# Designing a minibinder against TusA

The target is the tRNA 5-methylaminomethyl-2-thiouridine synthase TusA from Paracoccaceae.

Target sequence: MTPDPTPTDPDATPHRYDARGLICPLPVLRARKLLAAMAPGEVLEIISDDPVARIDLPHFCAEAGHDHLGLTDADGAQTHRIRRG

Starting binder: SNLFARSFRSLFRLLVRAIRTGDREGAEELLDILYRIVTQLLSESPEVEKHGRRLLEIMEKIRTGSGDIDALLAELREAQRPYFEAVERWLNQ

All structures and binding effects here are computed predictions, with no experimental measurement behind them.

## L91F

The starting binder is our first template, the design against which a variant is compared. Its L91, in helix 4, rests against target L29 and R32. Is binding better after L91F, or not?

Prediction: Not better; it's worse. The variant cannot be placed on the target with confidence, so its contacts are unknown. A rigid aromatic ring may fit poorly where leucine sits.

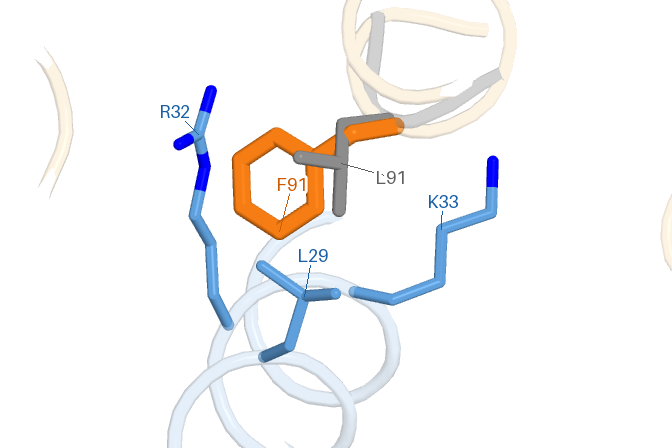
L91F laid onto the template's pose near target L29, R32 and K33, with the old side chain gray, the new one orange and target residues blue. In every panel, a dashed line is a polar contact in that particular model; the text follows the consensus of the predictions, so the two can differ.

## Q93M

Q93, the binder's last residue, hydrogen-bonds through its backbone to target K33. Should we prioritize Q93M when choosing which binders to make?

Prediction: No particular reason to; binding is about the same, and the template stays. Methionine makes the same bond, which likely depends little on the side chain.

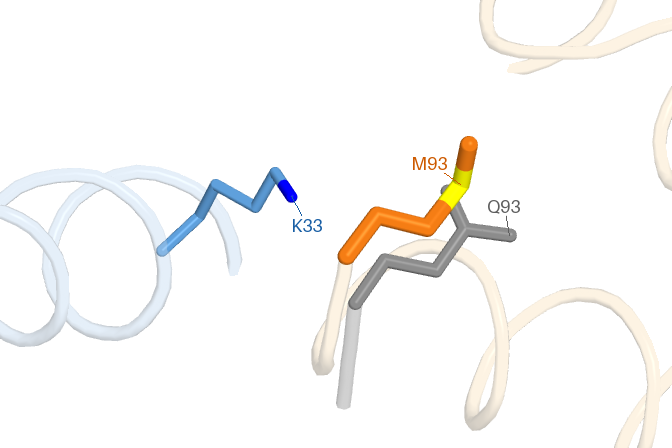
Q93M beside target K33.

## E88T

Binder E88, in helix 4, forms a salt bridge with target R32. Is binding gained or reduced with E88T?

Prediction: Reduced. No reliable pose emerges. Threonine is short and uncharged, so it probably cannot replace a carboxylate that reaches the arginine.

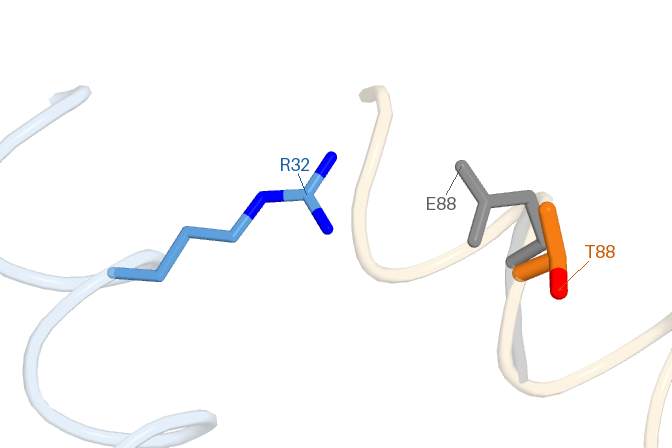
E88T beside target R32.

## I37V

In binder helix 2, I37 lies against I23 in a target loop. Does I37V make binding better, or not?

Prediction: It makes it worse, and leaves the binding mode uncertain. Valine is just one carbon smaller, which suggests that this hydrophobic contact needs isoleucine's full reach.

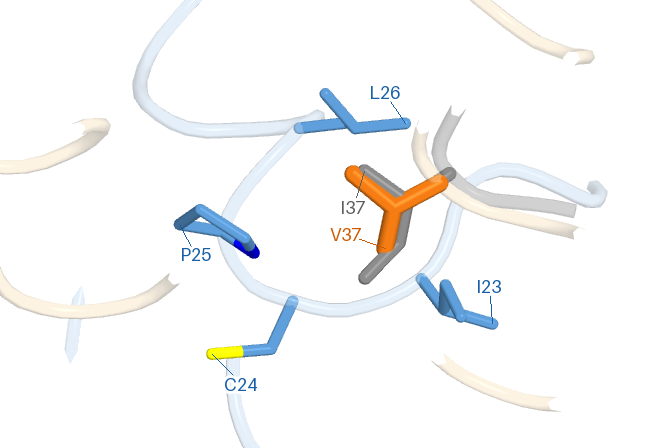
I37V with target I23, C24, P25 and L26.

## Q40I

Binder Q40, in helix 2, hydrogen-bonds to the backbone of target G21 and I23 and touches L22 and L26. Does Q40I deserve priority?

Prediction: No, deprioritize it; binding falls. The model settles on no trustworthy arrangement. A branched, nonpolar side chain may be ill suited to a spot with polar groups to satisfy.

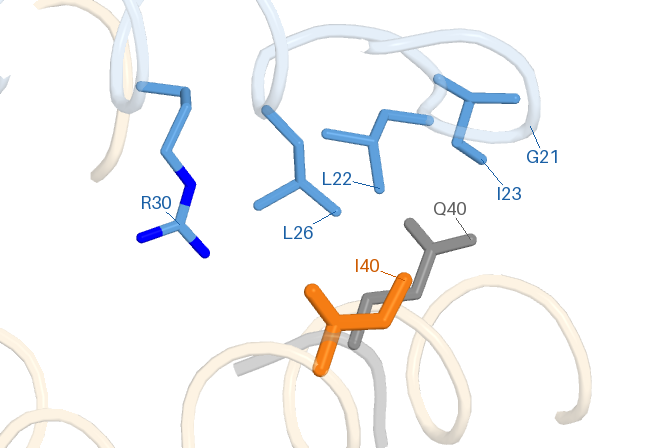
Q40I with target G21, L22, I23, L26 and R30.

## L41S

Next along helix 2, binder L41 makes a hydrophobic contact with target L26. Do we gain or lose binding with L41S?

Prediction: We lose it to a plain degree, and the pose becomes doubtful. Small, polar serine presumably leaves the target's leucine without a nonpolar partner.

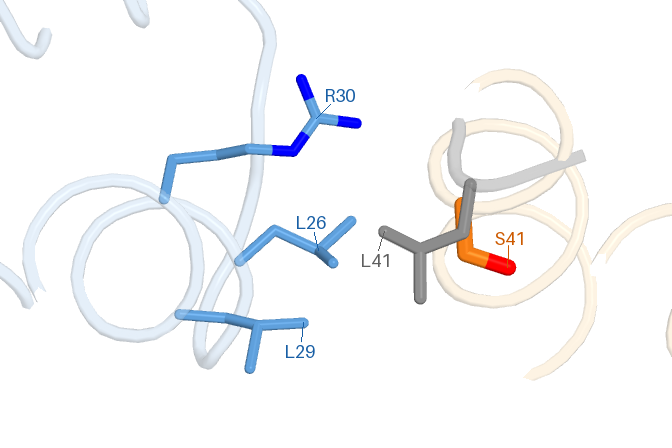
L41S with target L26, L29 and R30.

## E44Q

E44, in a binder loop, forms a salt bridge with target R30. Is binding improved after E44Q, or not?

Prediction: It is not; it's worse. The complex is too uncertain to read contacts from. Glutamine keeps nearly the same shape but is neutral, so the missing charge is the likely cause.

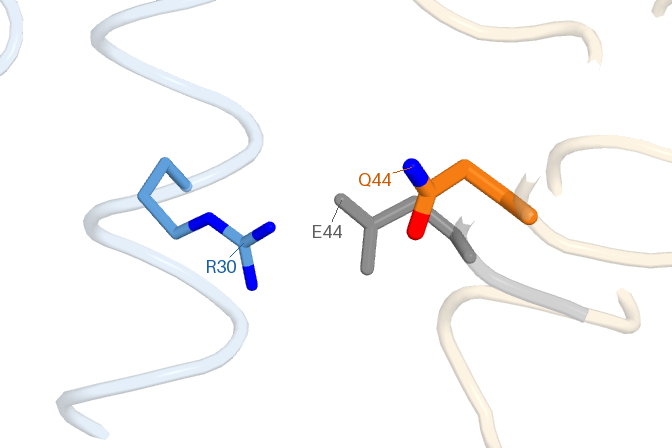
E44Q beside target R30.

## E44M

The template still pairs its E44 with target R30. Should E44M go high on our list to make?

Prediction: No, move it down; binding falls. Again there is no dependable pose. With polar and nonpolar neutral replacements both faring worse, this position appears to need its negative charge.

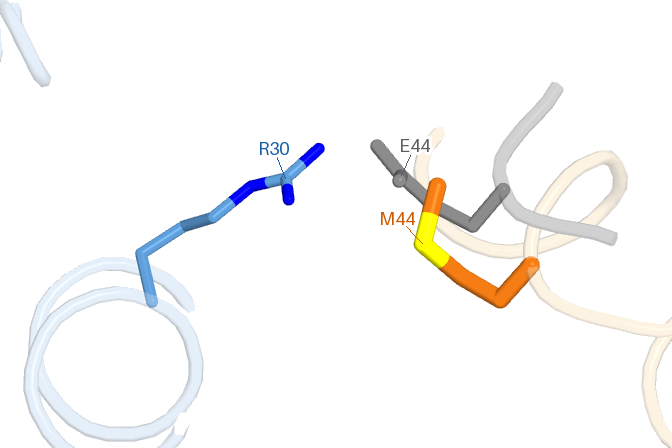
E44M beside target R30.

## Q40D

Return to binder Q40, which bonds to the backbone of target G21 and I23 and touches L22 and L26. Is binding gained or reduced with Q40D?

Prediction: Gained, by a large margin, and this variant becomes the template. D40 gives up the bonds to the target loop, keeps the L26 contact, and forms a salt bridge and a backbone hydrogen bond with target R30.

The surroundings adjust too. Binder I33 now meets target I23, binder I37 meets L26, and binder L91 meets K33, while binder W90 stops touching R30. A second carboxylate on R30, alongside binder E44, probably outweighs the lost bonds, and isoleucine could offer no such charge.

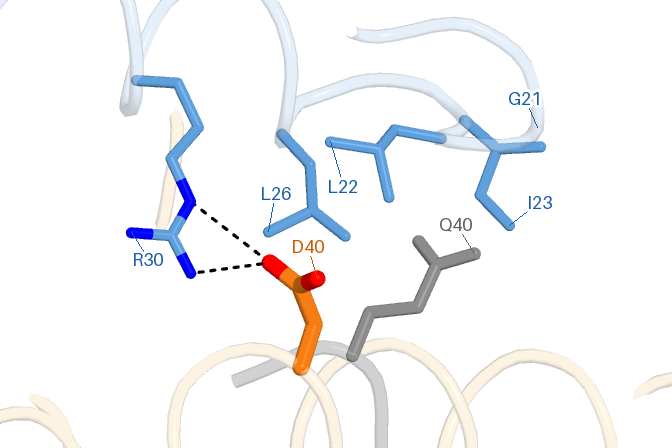
Q40D with target G21, L22, I23, L26 and R30.

## I37A

In the new template, binder I37 touches both I23 and L26 of the target. Is binding better after I37A, or not?

Prediction: No, it's far worse. The variant finds no convincing placement. Alanine removes more of the side chain than valine did, and both results suggest that nonpolar bulk is needed here.

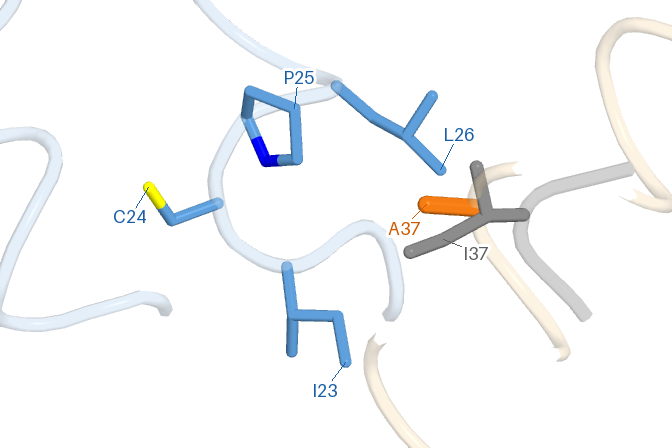
I37A with target I23, C24, P25 and L26.

## I33R

Binder I33, in helix 2, sits against target I23. Should we prioritize I33R?

Prediction: Yes, prioritize it; binding rises. The template now carries Q40D/I33R. Binder R33 still touches target I23, and binder V87 gains a contact with target L29. Arginine's long carbon stem can plausibly stand in for isoleucine, but no new salt bridge appears, and the contacts do not fully explain the gain.

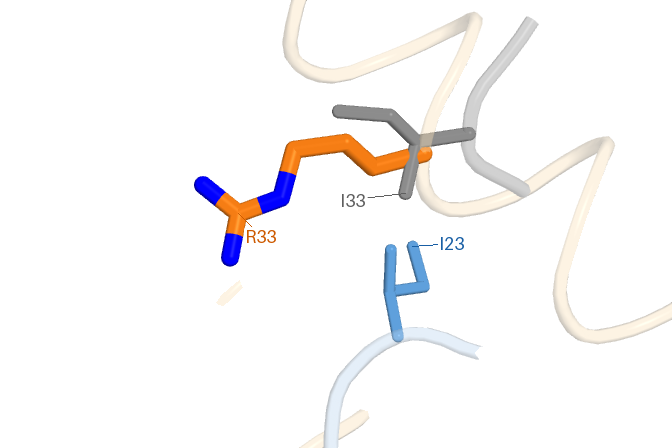
I33R beside target I23.

## F4V

In binder helix 1, F4 covers target P25 and L29. Does F4V add to binding or reduce it?

Prediction: It reduces it. V4 loses P25 and only grazes L29, and binder L41, V87 and W90 all lose touch with target L29 as well. Valine is probably too short to span this hydrophobic patch.

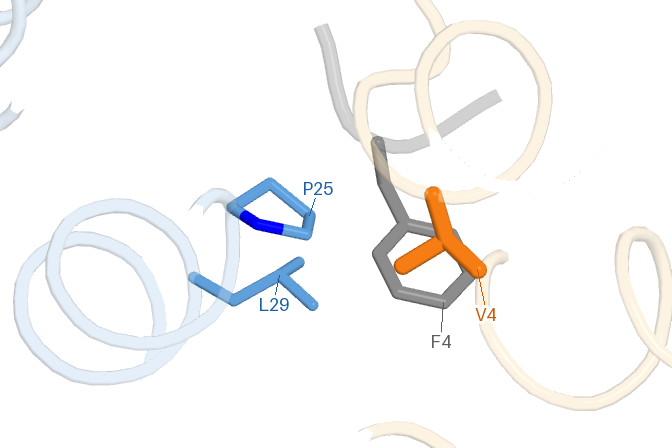
F4V with target P25 and L29.

## E88D

Binder E88 still holds its salt bridge to target R32. Is binding any better after E88D?

Prediction: No, it's worse. D88 makes no lasting contact with the target. Binder L91 also loses target R32, and binder V87 loses L29. Aspartate has the same charge on a chain one carbon shorter, so reach seems to matter along with charge.

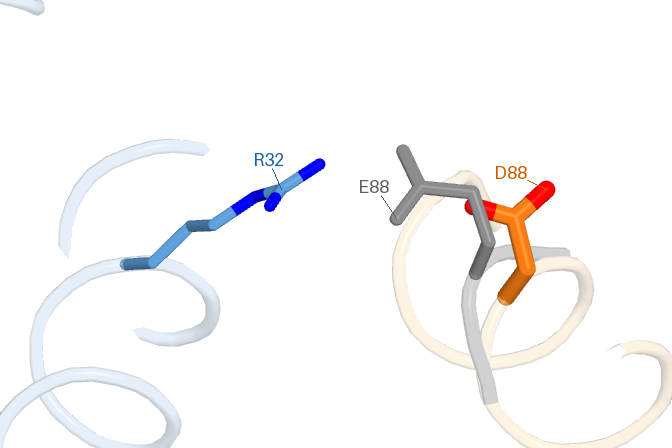
E88D beside target R32.

## L41Q

Binder L41 lies against target L26 and L29 in this template. Is L41Q one to prioritize?

Prediction: No, deprioritize it; binding falls sharply. Q41 keeps L26, loses L29 and hydrogen-bonds to target R30. Meanwhile binder D40 picks up target L22 but loses its salt bridge with R30. The new hydrogen bond looks like a poor trade for that charge pair, and like serine, glutamine brings polarity to a place that seems to favor a hydrophobic residue.

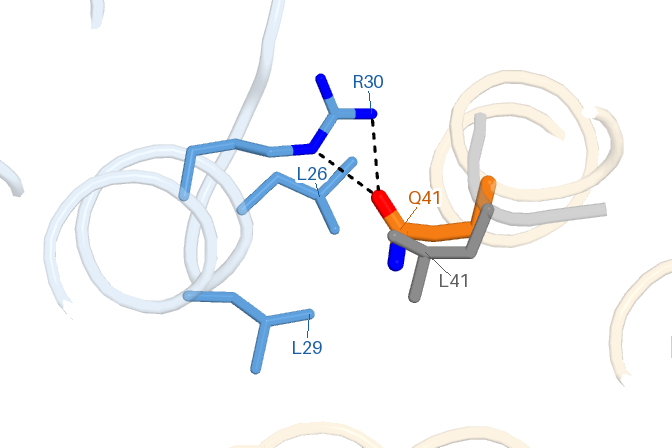
L41Q with target L26, L29 and R30.

## F4L

The template still has F4 against target P25 and L29. Is binding gained or reduced with F4L?

Prediction: Gained, so the template becomes Q40D/I33R/F4L. L4 keeps both contacts, apparently having the reach that valine lacked. Elsewhere, binder I37 loses target L26, and binder L41 and V87 lose L29. Leucine may simply fit more comfortably than the ring, though the contacts alone do not account for the improvement.

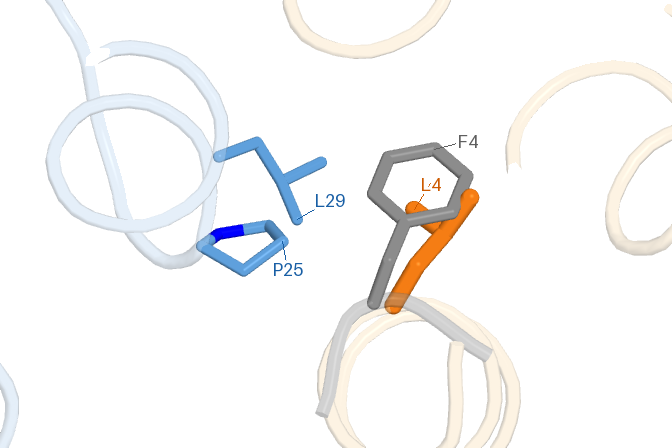
F4L with target P25 and L29.

## L91H

Binder L91 rests on target L29 and R32. Does binding get better with L91H, or not?

Prediction: It gets much worse. H91 touches target L29, R32 and K33 and hydrogen-bonds to the backbone of L29. Binder E44 adds close contact with target R30, but binder N92 loses its hydrogen bond to R32. Extra contacts need not mean a better fit. Taken with phenylalanine, histidine suggests that this site prefers an aliphatic chain to a ring.

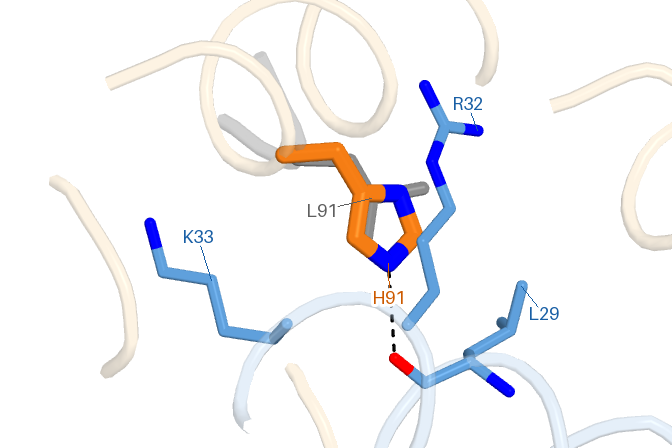
L91H with target L29, R32 and K33.

## R36L

Binder R36, in helix 2, hydrogen-bonds to the backbone of target G21 and leans on I23. Should we put R36L ahead when choosing what to make?

Prediction: No, deprioritize it; binding drops steeply. L36 keeps the I23 contact but cannot make the side-chain hydrogen bond. Binder L3 and S7 lose target P25, while binder F8 gains it and binder I37 regains L26. The bond to G21 probably anchors the target loop, and losing it may shift how helix 1 sits.

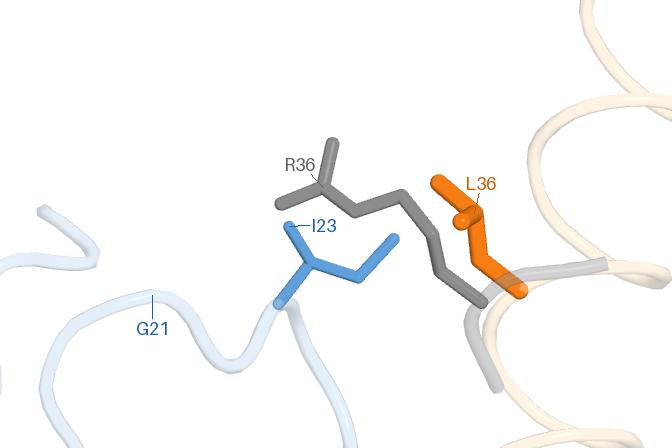
R36L with target G21 and I23.

## What the target wants

The best design overall carries F4L/I33R/Q40D. It is predicted to bind far better than the starting binder, and its interface is modelled with confidence.

Final binder: SNLLARSFRSLFRLLVRAIRTGDREGAEELLDRLYRIVTDLLSESPEVEKHGRRLLEIMEKIRTGSGDIDALLAELREAQRPYFEAVERWLNQ

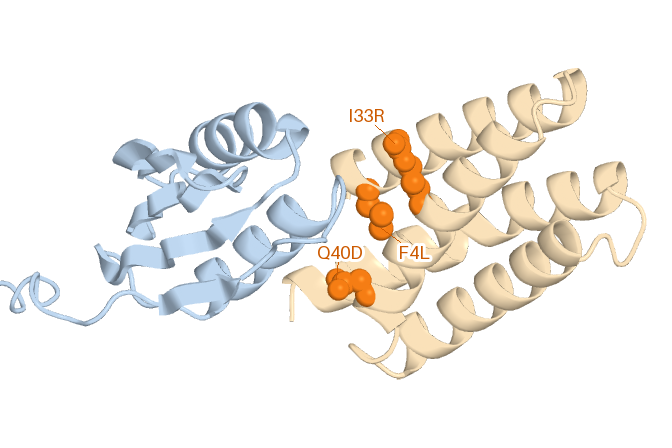
The final complex, with the target pale blue, the binder pale orange and the side chains that differ from the start as orange spheres.

The predictions favor acidic side chains facing the target's arginines. Binder D40 and E44 pair with target R30, and Q40D gives the largest single predicted gain. Binder E88 pairs with target R32 and appears to need glutamate's length.

Across the hydrophobic surface of target I23, P25, L26, V28 and L29, they favor sizeable aliphatic side chains: leucine at binder positions 4, 41 and 91, and isoleucine at 37. Binder L3 and S7 also touch this surface, though neither was varied.

At the target loop, they favor arginine at binder position 36, bonded to the G21 backbone, and at position 33, lying against I23. The binder's W90 and Q93 hold target K33 through backbone hydrogen bonds, and position 93 tolerates methionine.

The substitutions to avoid, on these predictions, are those that neutralize binder E44, shorten E88, shrink position 37, put valine at 4, make 41 polar, place a ring at 91, or swap the polar group at 36 or 40 for a plain hydrocarbon.